# Mutating an antibody Fv against a DUF952 domain-containing protein

This site asks a binder to handle exposed nonpolar surface and mixed charge at once. A helix presents alanine, tryptophan and glutamine, while the neighboring strands and loops place prolines and a tyrosine near arginines and an aspartate. The target is a DUF952 domain-containing protein from Actinomycetes, possibly one domain of it.

Target sequence: MQIFHLARAADWQAAQASGAYTTSTRTASLAEEGFIHASTAEQLDGTARRFYSDETAPLVVLVLDDAVIEAAGTTVRHEAASDSQSYPHIFGAIDPAWVLDARPARFDGTGALRY

Starting Fv: VH: EVKLHQSGAELVNPGASVKISCKAPGYFDTEHPMEWVKQRPGHGLEWIGEILPFVSAANYNEKFKDKATFTADTSSNTAYMQLSSLTSDDSAVYYCAKDEFKYWGQGTTVTVSS VL: DIELTQSPSSMYASLGERVTITCKASQDIYNRLNWFQQKPGKSPKTLIYHATKLADGVPSRFSGSGSGQDYSLIISSLEFEDMGIYYCLQDDEFPLTFGGGTKLELK

Modelled complex:
Amino acid sequence: MQIFHLARAADWQAAQASGAYTTSTRTASLAEEGFIHASTAEQLDGTARRFYSDETAPLVVLVLDDAVIEAAGTTVRHEAASDSQSYPHIFGAIDPAWVLDARPARFDGTGALRY
Amino acid sequence: EVKLHQSGAELVNPGASVKISCKAPGYFDTEHPMEWVKQRPGHGLEWIGEILPFVSAANYNEKFKDKATFTADTSSNTAYMQLSSLTSDDSAVYYCAKDEFKYWGQGTTVTVSS
Amino acid sequence: DIELTQSPSSMYASLGERVTITCKASQDIYNRLNWFQQKPGKSPKTLIYHATKLADGVPSRFSGSGSGQDYSLIISSLEFEDMGIYYCLQDDEFPLTFGGGTKLELK
Repeated sequence: MQIFHLARAADWQAAQASGAYTTSTRTASLAEEGFIHASTAEQLDGTARRFYSDETAPLVVLVLDDAVIEAAGTTVRHEAASDSQSYPHIFGAIDPAWVLDARPARFDGTGALRY
Repeated sequence: EVKLHQSGAELVNPGASVKISCKAPGYFDTEHPMEWVKQRPGHGLEWIGEILPFVSAANYNEKFKDKATFTADTSSNTAYMQLSSLTSDDSAVYYCAKDEFKYWGQGTTVTVSS
Repeated sequence: DIELTQSPSSMYASLGERVTITCKASQDIYNRLNWFQQKPGKSPKTLIYHATKLADGVPSRFSGSGSGQDYSLIISSLEFEDMGIYYCLQDDEFPLTFGGGTKLELK
């Protein structure tokens, strides 16, 4: 199943150089959260509006597949959040090789994420 | 002054591929995408898509997703657009633009022979 | 896709005349509109960005106005060098889209 991670372009650039992406949200690392936050396709716009609407740095959407991640030995779980939805959580660093596509993202005039 | 320099005119056979370069000496970052635009007489201007060069993240107009491929070489401050499976409909002037279209290349004319 | 309809498609005007070119979007684009000038054989040149902001080095006789779906490019006093084709572009939604152009010719 495809899952999505909204990243600052600079964090994605750094991960391509280091070989590991370790940012969970723009305010928390993998080490701090214990996992990297992700979204389904239906959840991505809501996540972007709630947590990134004031972001001025360039954003990218990282397209992932939970089957590819699990085949590499990293666990992905859909876990309940305070909003009563279950969100995919990636329990380890993202290997850049797992990223199926990286797409520039911006907010349109309604505040919705375009990517 | 930022100035975008594109590769020269191309005369190519149907079914071939062409790769257009766009060089931005002294200005290459992740903050502004490189935009690609097609212009044909009678069809106006069409947005092909964009690339963030340092991360190679791209968005394509759906009309061109099977036609165009964007790449970049950060060491030379150069972005590329490859056009594949060329037909007469691909004969056009192609532009690169950067920094929210503030800077434009001079254009590259592609002519697909019959 | 957001459609931009420019009016007129072509026009004649005299030196010193006030010229207005319009661009109507099929939906609100929140002032995410740019204006370009293209002279024969040249690449487009940015005149206006964010609907109303004059690009660096553009003469002050050019201005932009509008909001929502309705936008205008204004040349307060036409000069000979202003002849060419004018395009609008929206950058609110993917795909980015251009208007059909307005050809401005000297009367």

The structures are models, and every verdict on binding is computed from them, not measured. HC and LC denote the binder's heavy and light variable domains, each numbered sequentially. Target residues are labeled as such.

At the start, HC CDR-H2 covers the target's helix at A9, W12 and Q13 and its strand from A102 to P104. LC CDR-L1 and CDR-L3 meet the target between R106 and Y115.

## 1. HC 54 and LC 94

F to Y at HC position 54 and F to W at LC position 94 send computed binding sharply down. HC F54 only grazes target Q13, whereas LC F94 rests against target R106, R114 and Y115. The variant has no reliable pose. The larger indole may crowd its site, though the added tyrosine hydroxyl could also matter.

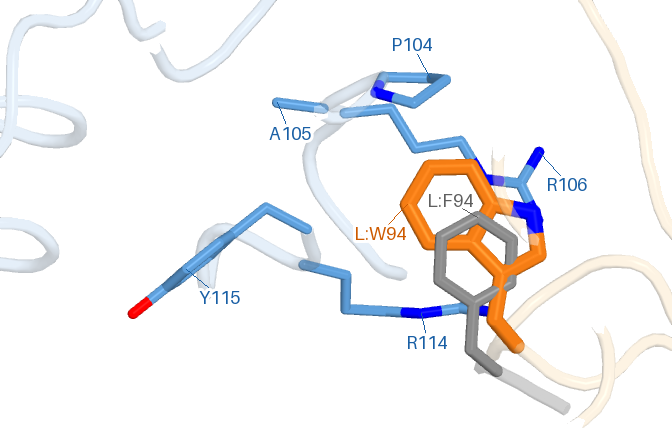
LC F to W at position 94 near target R106, R114 and Y115, with the old side chain gray, the new one orange and target residues blue. Each close-up shows one of several predicted models, with close polar atoms joined by dashes; the description keeps to bonds found in a majority of the models.

## 2. HC 54 and 55

With F to Y at HC position 54 and V to W at HC position 55, the design ranks far worse than the start. HC V55 lies against target A9, W12 and Q13, where tryptophan may need more room than the helix allows. The model cannot place the variant with confidence, so its contacts are unknown.

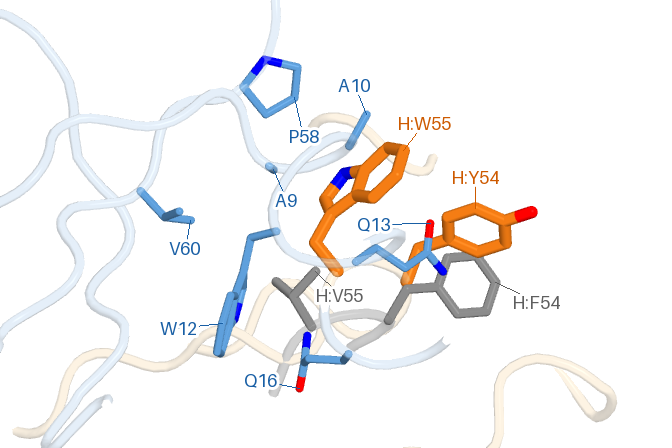
HC F to Y at position 54 and V to W at position 55, near target A9, W12 and Q13.

## 3. HC 57 and 59

A to F at HC position 57 and N to M at HC position 59 lower computed binding steeply. HC A57 nestles against target A102, R103 and P104, and HC N59 hydrogen-bonds to the backbone of target P104. Phenylalanine adds bulk and methionine cannot replace that bond. Either could explain why no dependable pose emerges.

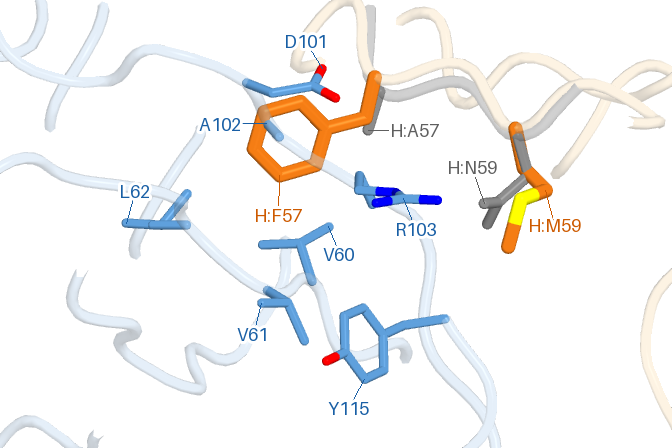
HC A to F at position 57 and N to M at position 59, laid onto the earlier pose near target A102 and R103.

## 4. HC 30 and 52

The design carrying T to I at HC position 30 and L to V at HC position 52 ranks much worse. HC T30 just brushes target P58, and HC L52 brushes target V60 and P104. Such faint contacts do not explain why the variant's placement becomes uncertain.

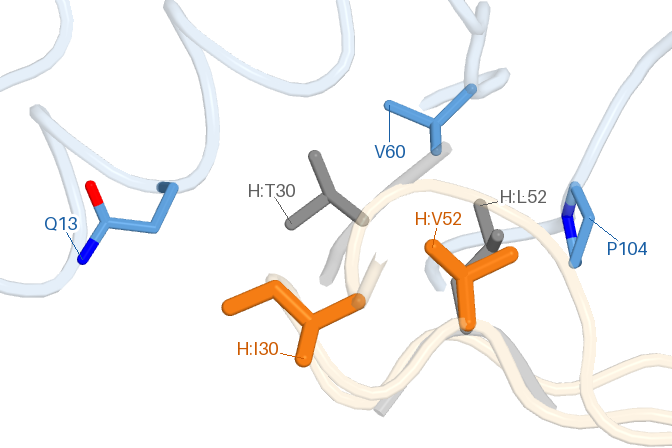
HC T to I at position 30 and L to V at position 52, with target Q13, V60 and P104.

## 5. HC 52 and LC 32

After L to Y at HC position 52 and R to V at LC position 32, computed binding falls a long way. HC L52 is at the fringe of target V60 and P104, and LC R32 scarcely reaches target F107. The variant yields no trustworthy pose, and the old contacts offer little reason why.

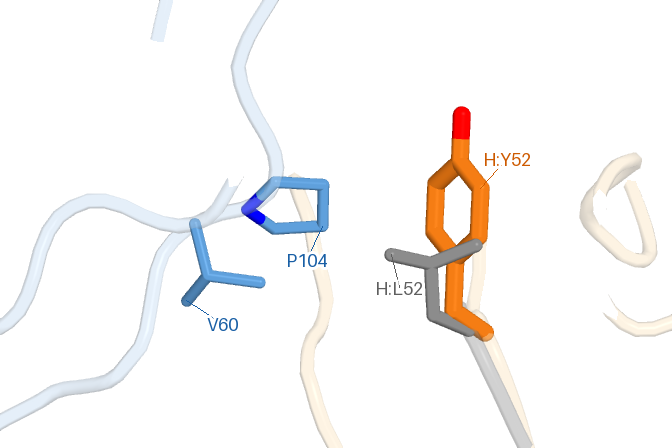
HC L to Y at position 52 beside target V60 and P104.

## 6. HC 55 and LC 30

V to I at HC position 55, paired with Y to V at LC position 30, ranks far below the start. Isoleucine adds one carbon against the target helix, while valine removes the ring that lies on target G109 and T110. Packing may suffer at either site, but the pose is too uncertain to tell.

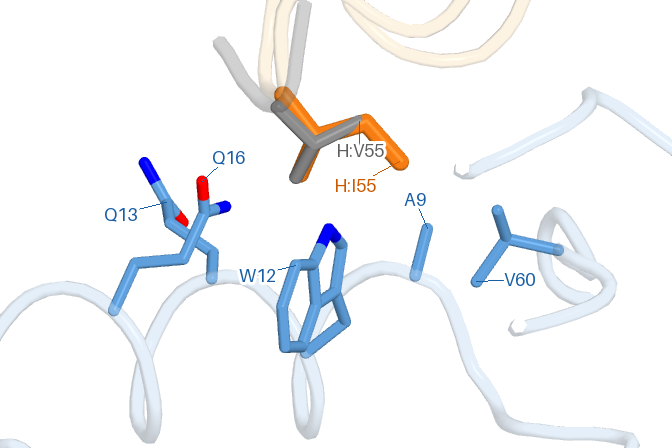
HC V to I at position 55 near target A9, W12 and Q13.

## 7. HC 55 and LC 91

Combining V to L at HC position 55 with D to Q at LC position 91 drives computed binding far down. LC D91 hydrogen-bonds through its backbone to target R114. Glutamine could keep that bond, but gives up a negative charge near arginine, while leucine reshapes the helix contact. No convincing pose results.

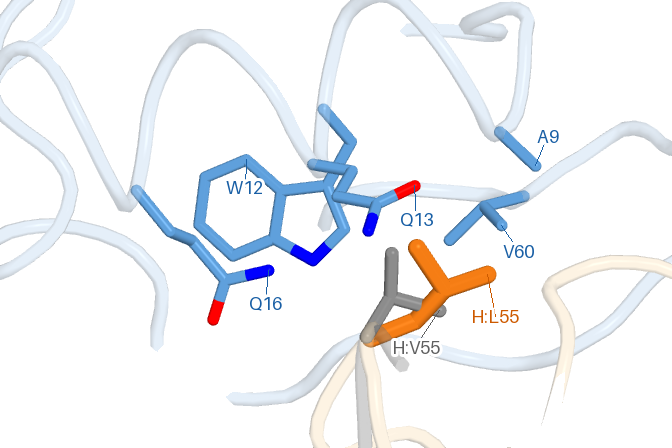
HC V to L at position 55 near target A9, W12 and Q13.

## 8. HC 59, LC 30 and LC 92

The mutations are N to T at HC position 59, Y to F at LC position 30 and D to S at LC position 92, and the design ranks far worse. LC D92 sits against the like-charged target D108, but also hydrogen-bonds to the backbone of target G109. Serine removes the repulsion and perhaps that bond, and threonine may not reach target P104 as HC N59 does. The modeled pose is unreliable.

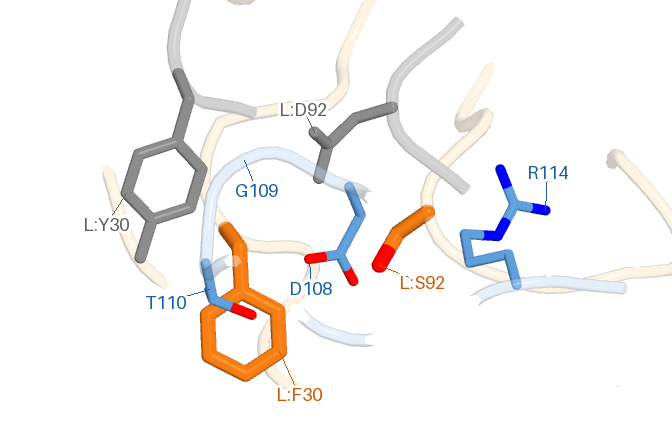
LC D to S at position 92 and Y to F at position 30, near target D108, G109 and T110.

## 9. HC 55 and 57

V to I at HC position 55 and A to P at HC position 57 produce a large drop in computed binding, with no settled pose. Proline restricts the main chain right beside HC A58, whose backbone pairs with that of target A102. This could disturb CDR-H2, though isoleucine against the helix may contribute.

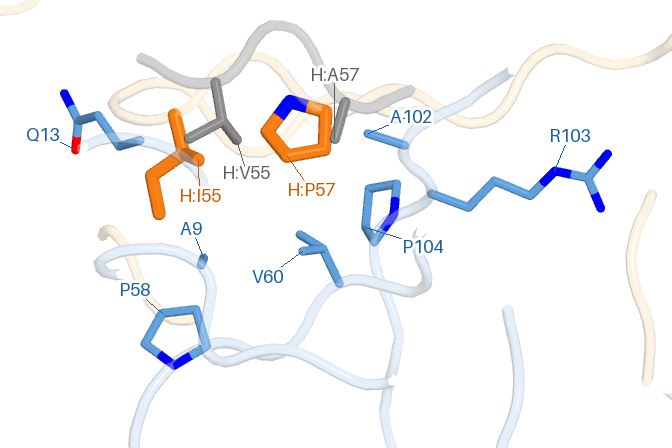
HC V to I at position 55 and A to P at position 57, near target Q13, A102 and P104.

## 10. HC 32 and LC 94

With H to K at HC position 32 and F to L at LC position 94, computed binding goes up sharply. Both are carried forward in the best design so far. LC L94 keeps the packing against target R114 and Y115 but no longer lies on target R106. The smaller side chain may leave that arginine more room, since LC D91 now hydrogen-bonds to it through its backbone. HC position 32 has no lasting target contact before or after, but an indirect contribution remains possible.

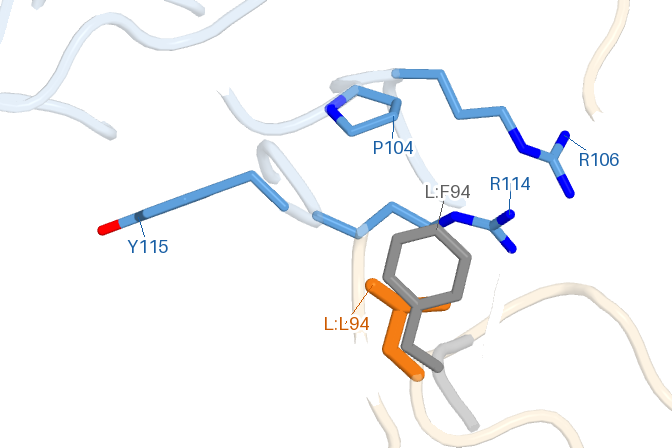
LC F to L at position 94 among target R106, R114 and Y115.

## 11. HC 55 and LC 94

V to L at HC position 55 with L to P at LC position 94 ranks far worse than design 10, and the complex cannot be modeled confidently. Proline is shorter and more rigid than leucine, and may fail to cover target R114 and Y115. The other mutation again changes the shape presented to the helix.

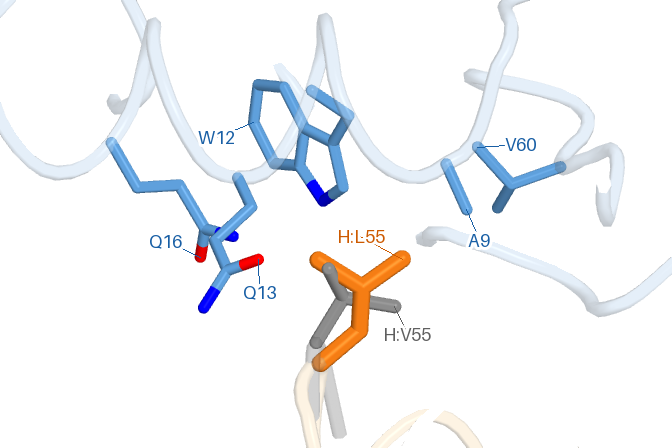
HC V to L at position 55 beside target W12 and Q13.

## 12. LC 32 and 91

R to P at LC position 32 and D to L at LC position 91 take computed binding far below the best design so far. In that design, LC R32 hydrogen-bonds to the backbone of target F107 and leans on target D108, despite the like-charged target R106 nearby. LC D91 makes backbone hydrogen bonds to target R106 and R114. Neither replacement holds a stable contact, and LC D92 loses its packing on target D108 and its bond to target G109. The polar network appears to unravel as a unit.

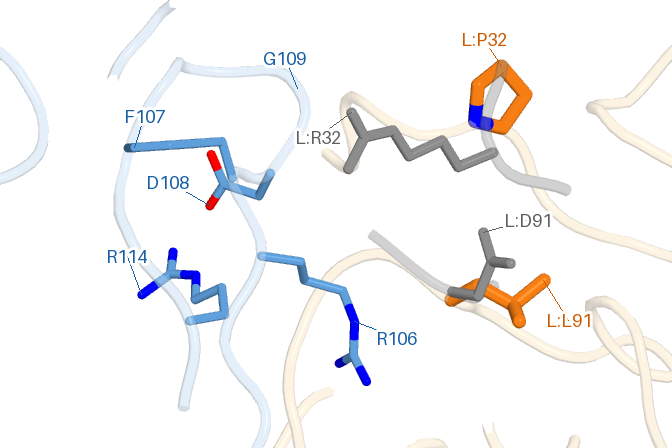
LC R to P at position 32 and D to L at position 91, near target R106, F107, D108 and R114.

## 13. HC 50 and 52

For E to D at HC position 50 and L to Y at HC position 52, the ranking is much worse. In design 10, HC E50 skims target P104 and R114, while HC L52 rests on target P104. The shorter acid may lose reach, or tyrosine may fit the proline poorly. No credible pose is available to distinguish these.

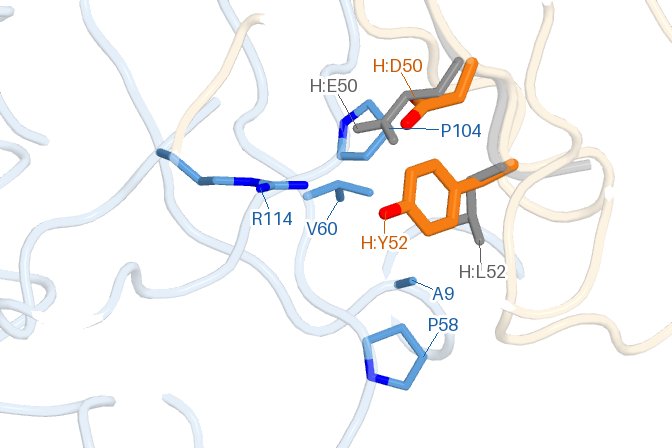
HC E to D at position 50 and L to Y at position 52, laid onto the earlier pose near target V60, P104 and R114.

## 14. LC 92 and 94

Computed binding with D to F at LC position 92 and L to F at LC position 94 goes down heavily. The first mutation removes the acid beside target D108 and G109. The second restores the starting ring beside target R114 and Y115. CDR-L3 may be too crowded with both rings, although the pose is left unresolved.

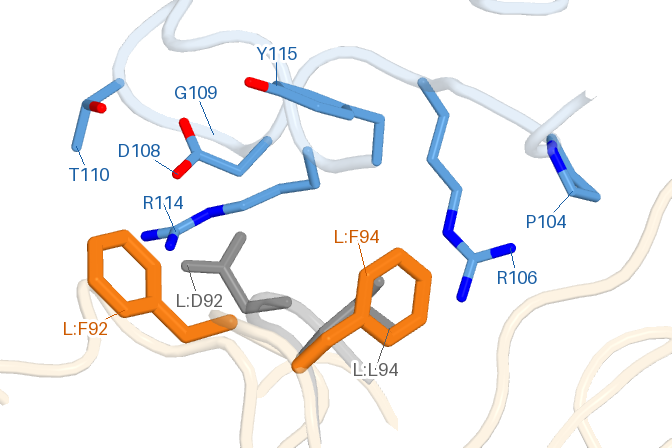
LC D to F at position 92 and L to F at position 94, near target D108, G109, R114 and Y115.

## 15. HC 28, LC 29 and LC 93

F to I at HC position 28, I to V at LC position 29 and E to K at LC position 93 rank better than design 10, and all three are kept. LC K93 packs against target D108 as glutamate did, but without the like-charge repulsion. That is a plausible source of the gain, although no salt bridge appears and the mutation is not tested alone. The other two positions stay out of regular contact, and LC R32 lets go of target F107 and D108.

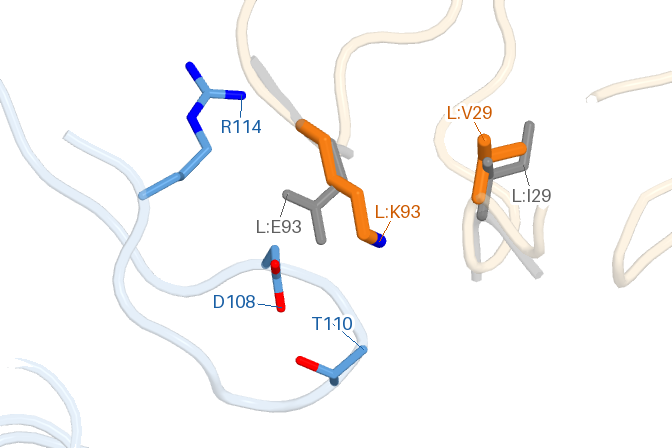
LC E to K at position 93 and I to V at position 29, with target D108, T110 and R114.

## 16. HC 53 and LC 96

P to I at HC position 53 and L to P at LC position 96 raise computed binding above design 15, giving a new best design so far. HC position 53 remains off the target, and LC position 96 only grazes target R114 in either form. Elsewhere, LC D91 gains salt bridges to target R106 and R114, and HC E31 gains packing on target P58, while HC E50 loses a salt bridge to target R114. Moving prolines may adjust the loops enough to permit this exchange.

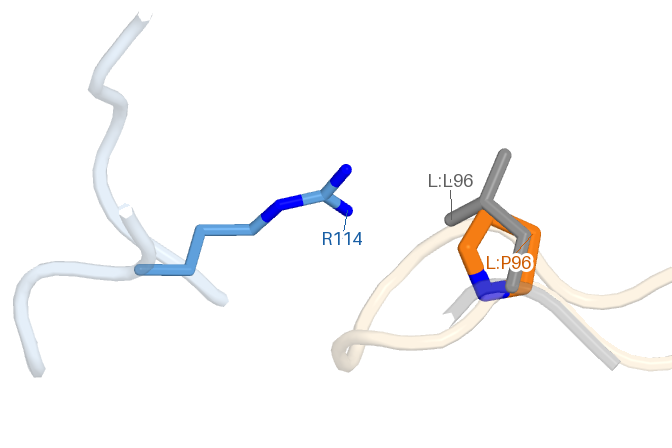
LC L to P at position 96 beside target R114.

## 17. HC 54, HC 55 and LC 91

The design with F to T at HC position 54, V to Q at HC position 55 and D to W at LC position 91 ranks far worse than design 16. Beforehand, HC F54 covers target A9 and Q13, HC V55 covers target W12 and Q13, and LC D91 pairs with target R106 and R114. None of the replacements keeps a persistent contact. The pose shifts, and LC D92 loses its backbone bond to target R114. Removing nonpolar packing and charge pairing together probably loosens both chains.

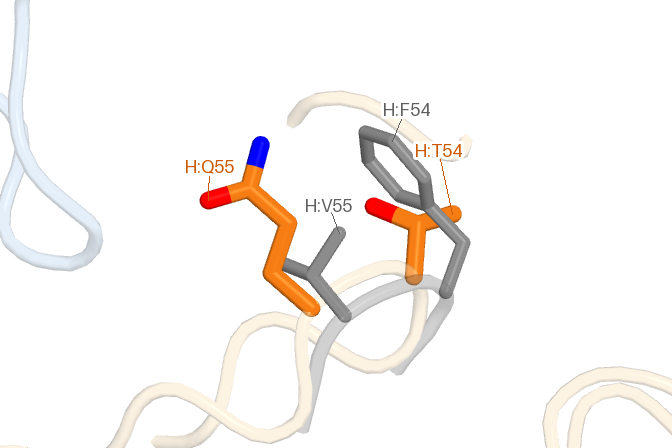
HC F to T at position 54 and V to Q at position 55, with the old binder laid onto the new pose and no target residue close enough to draw.

## The resulting design

Design 16 is the best overall. It ranks far better than the start and has a confidently predicted interface, carrying the mutations from designs 10, 15 and 16.

Final Fv: VH: EVKLHQSGAELVNPGASVKISCKAPGYIDTEKPMEWVKQRPGHGLEWIGEILIFVSAANYNEKFKDKATFTADTSSNTAYMQLSSLTSDDSAVYYCAKDEFKYWGQGTTVTVSS VL: DIELTQSPSSMYASLGERVTITCKASQDVYNRLNWFQQKPGKSPKTLIYHATKLADGVPSRFSGSGSGQDYSLIISSLEFEDMGIYYCLQDDKLPPTFGGGTKLELK

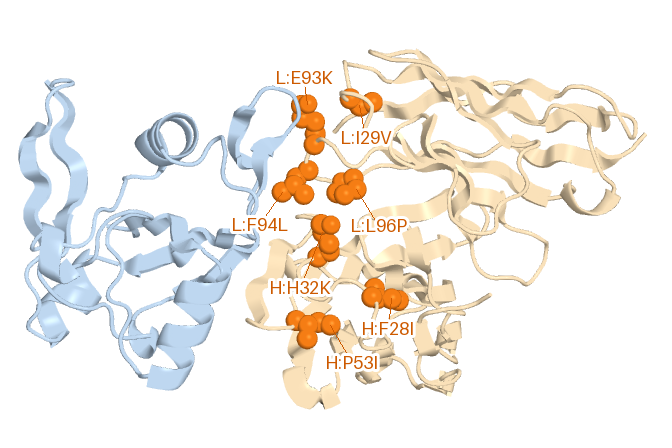
The whole final complex, with the target pale blue, the binder pale orange and side chains that differ from the start as orange spheres.

## What the predictions favor

Against the target's helix and strand, the predictions favor nonpolar side chains in CDR-H2: HC F54 and V55 on the helix, and a small HC A57 on target A102 to P104, beside the backbone bond from HC A58. HC E31 adds packing on target P58.

On the light chain, they favor an acid at LC position 91 for target R106 and R114, and lysine over glutamate at LC position 93 beside target D108. LC D92 stays despite its charge, hydrogen-bonding to target G109 and R114. LC Y30 covers target G109 and T110, and leucine at LC position 94 fits against target R114 and Y115.

The changes to avoid are aromatic rings or proline at LC position 94, bulk or proline at HC position 57, and replacement of HC V55, HC L52, LC D91 or LC D92. Every design changes several residues together, so these preferences are inferences from combinations.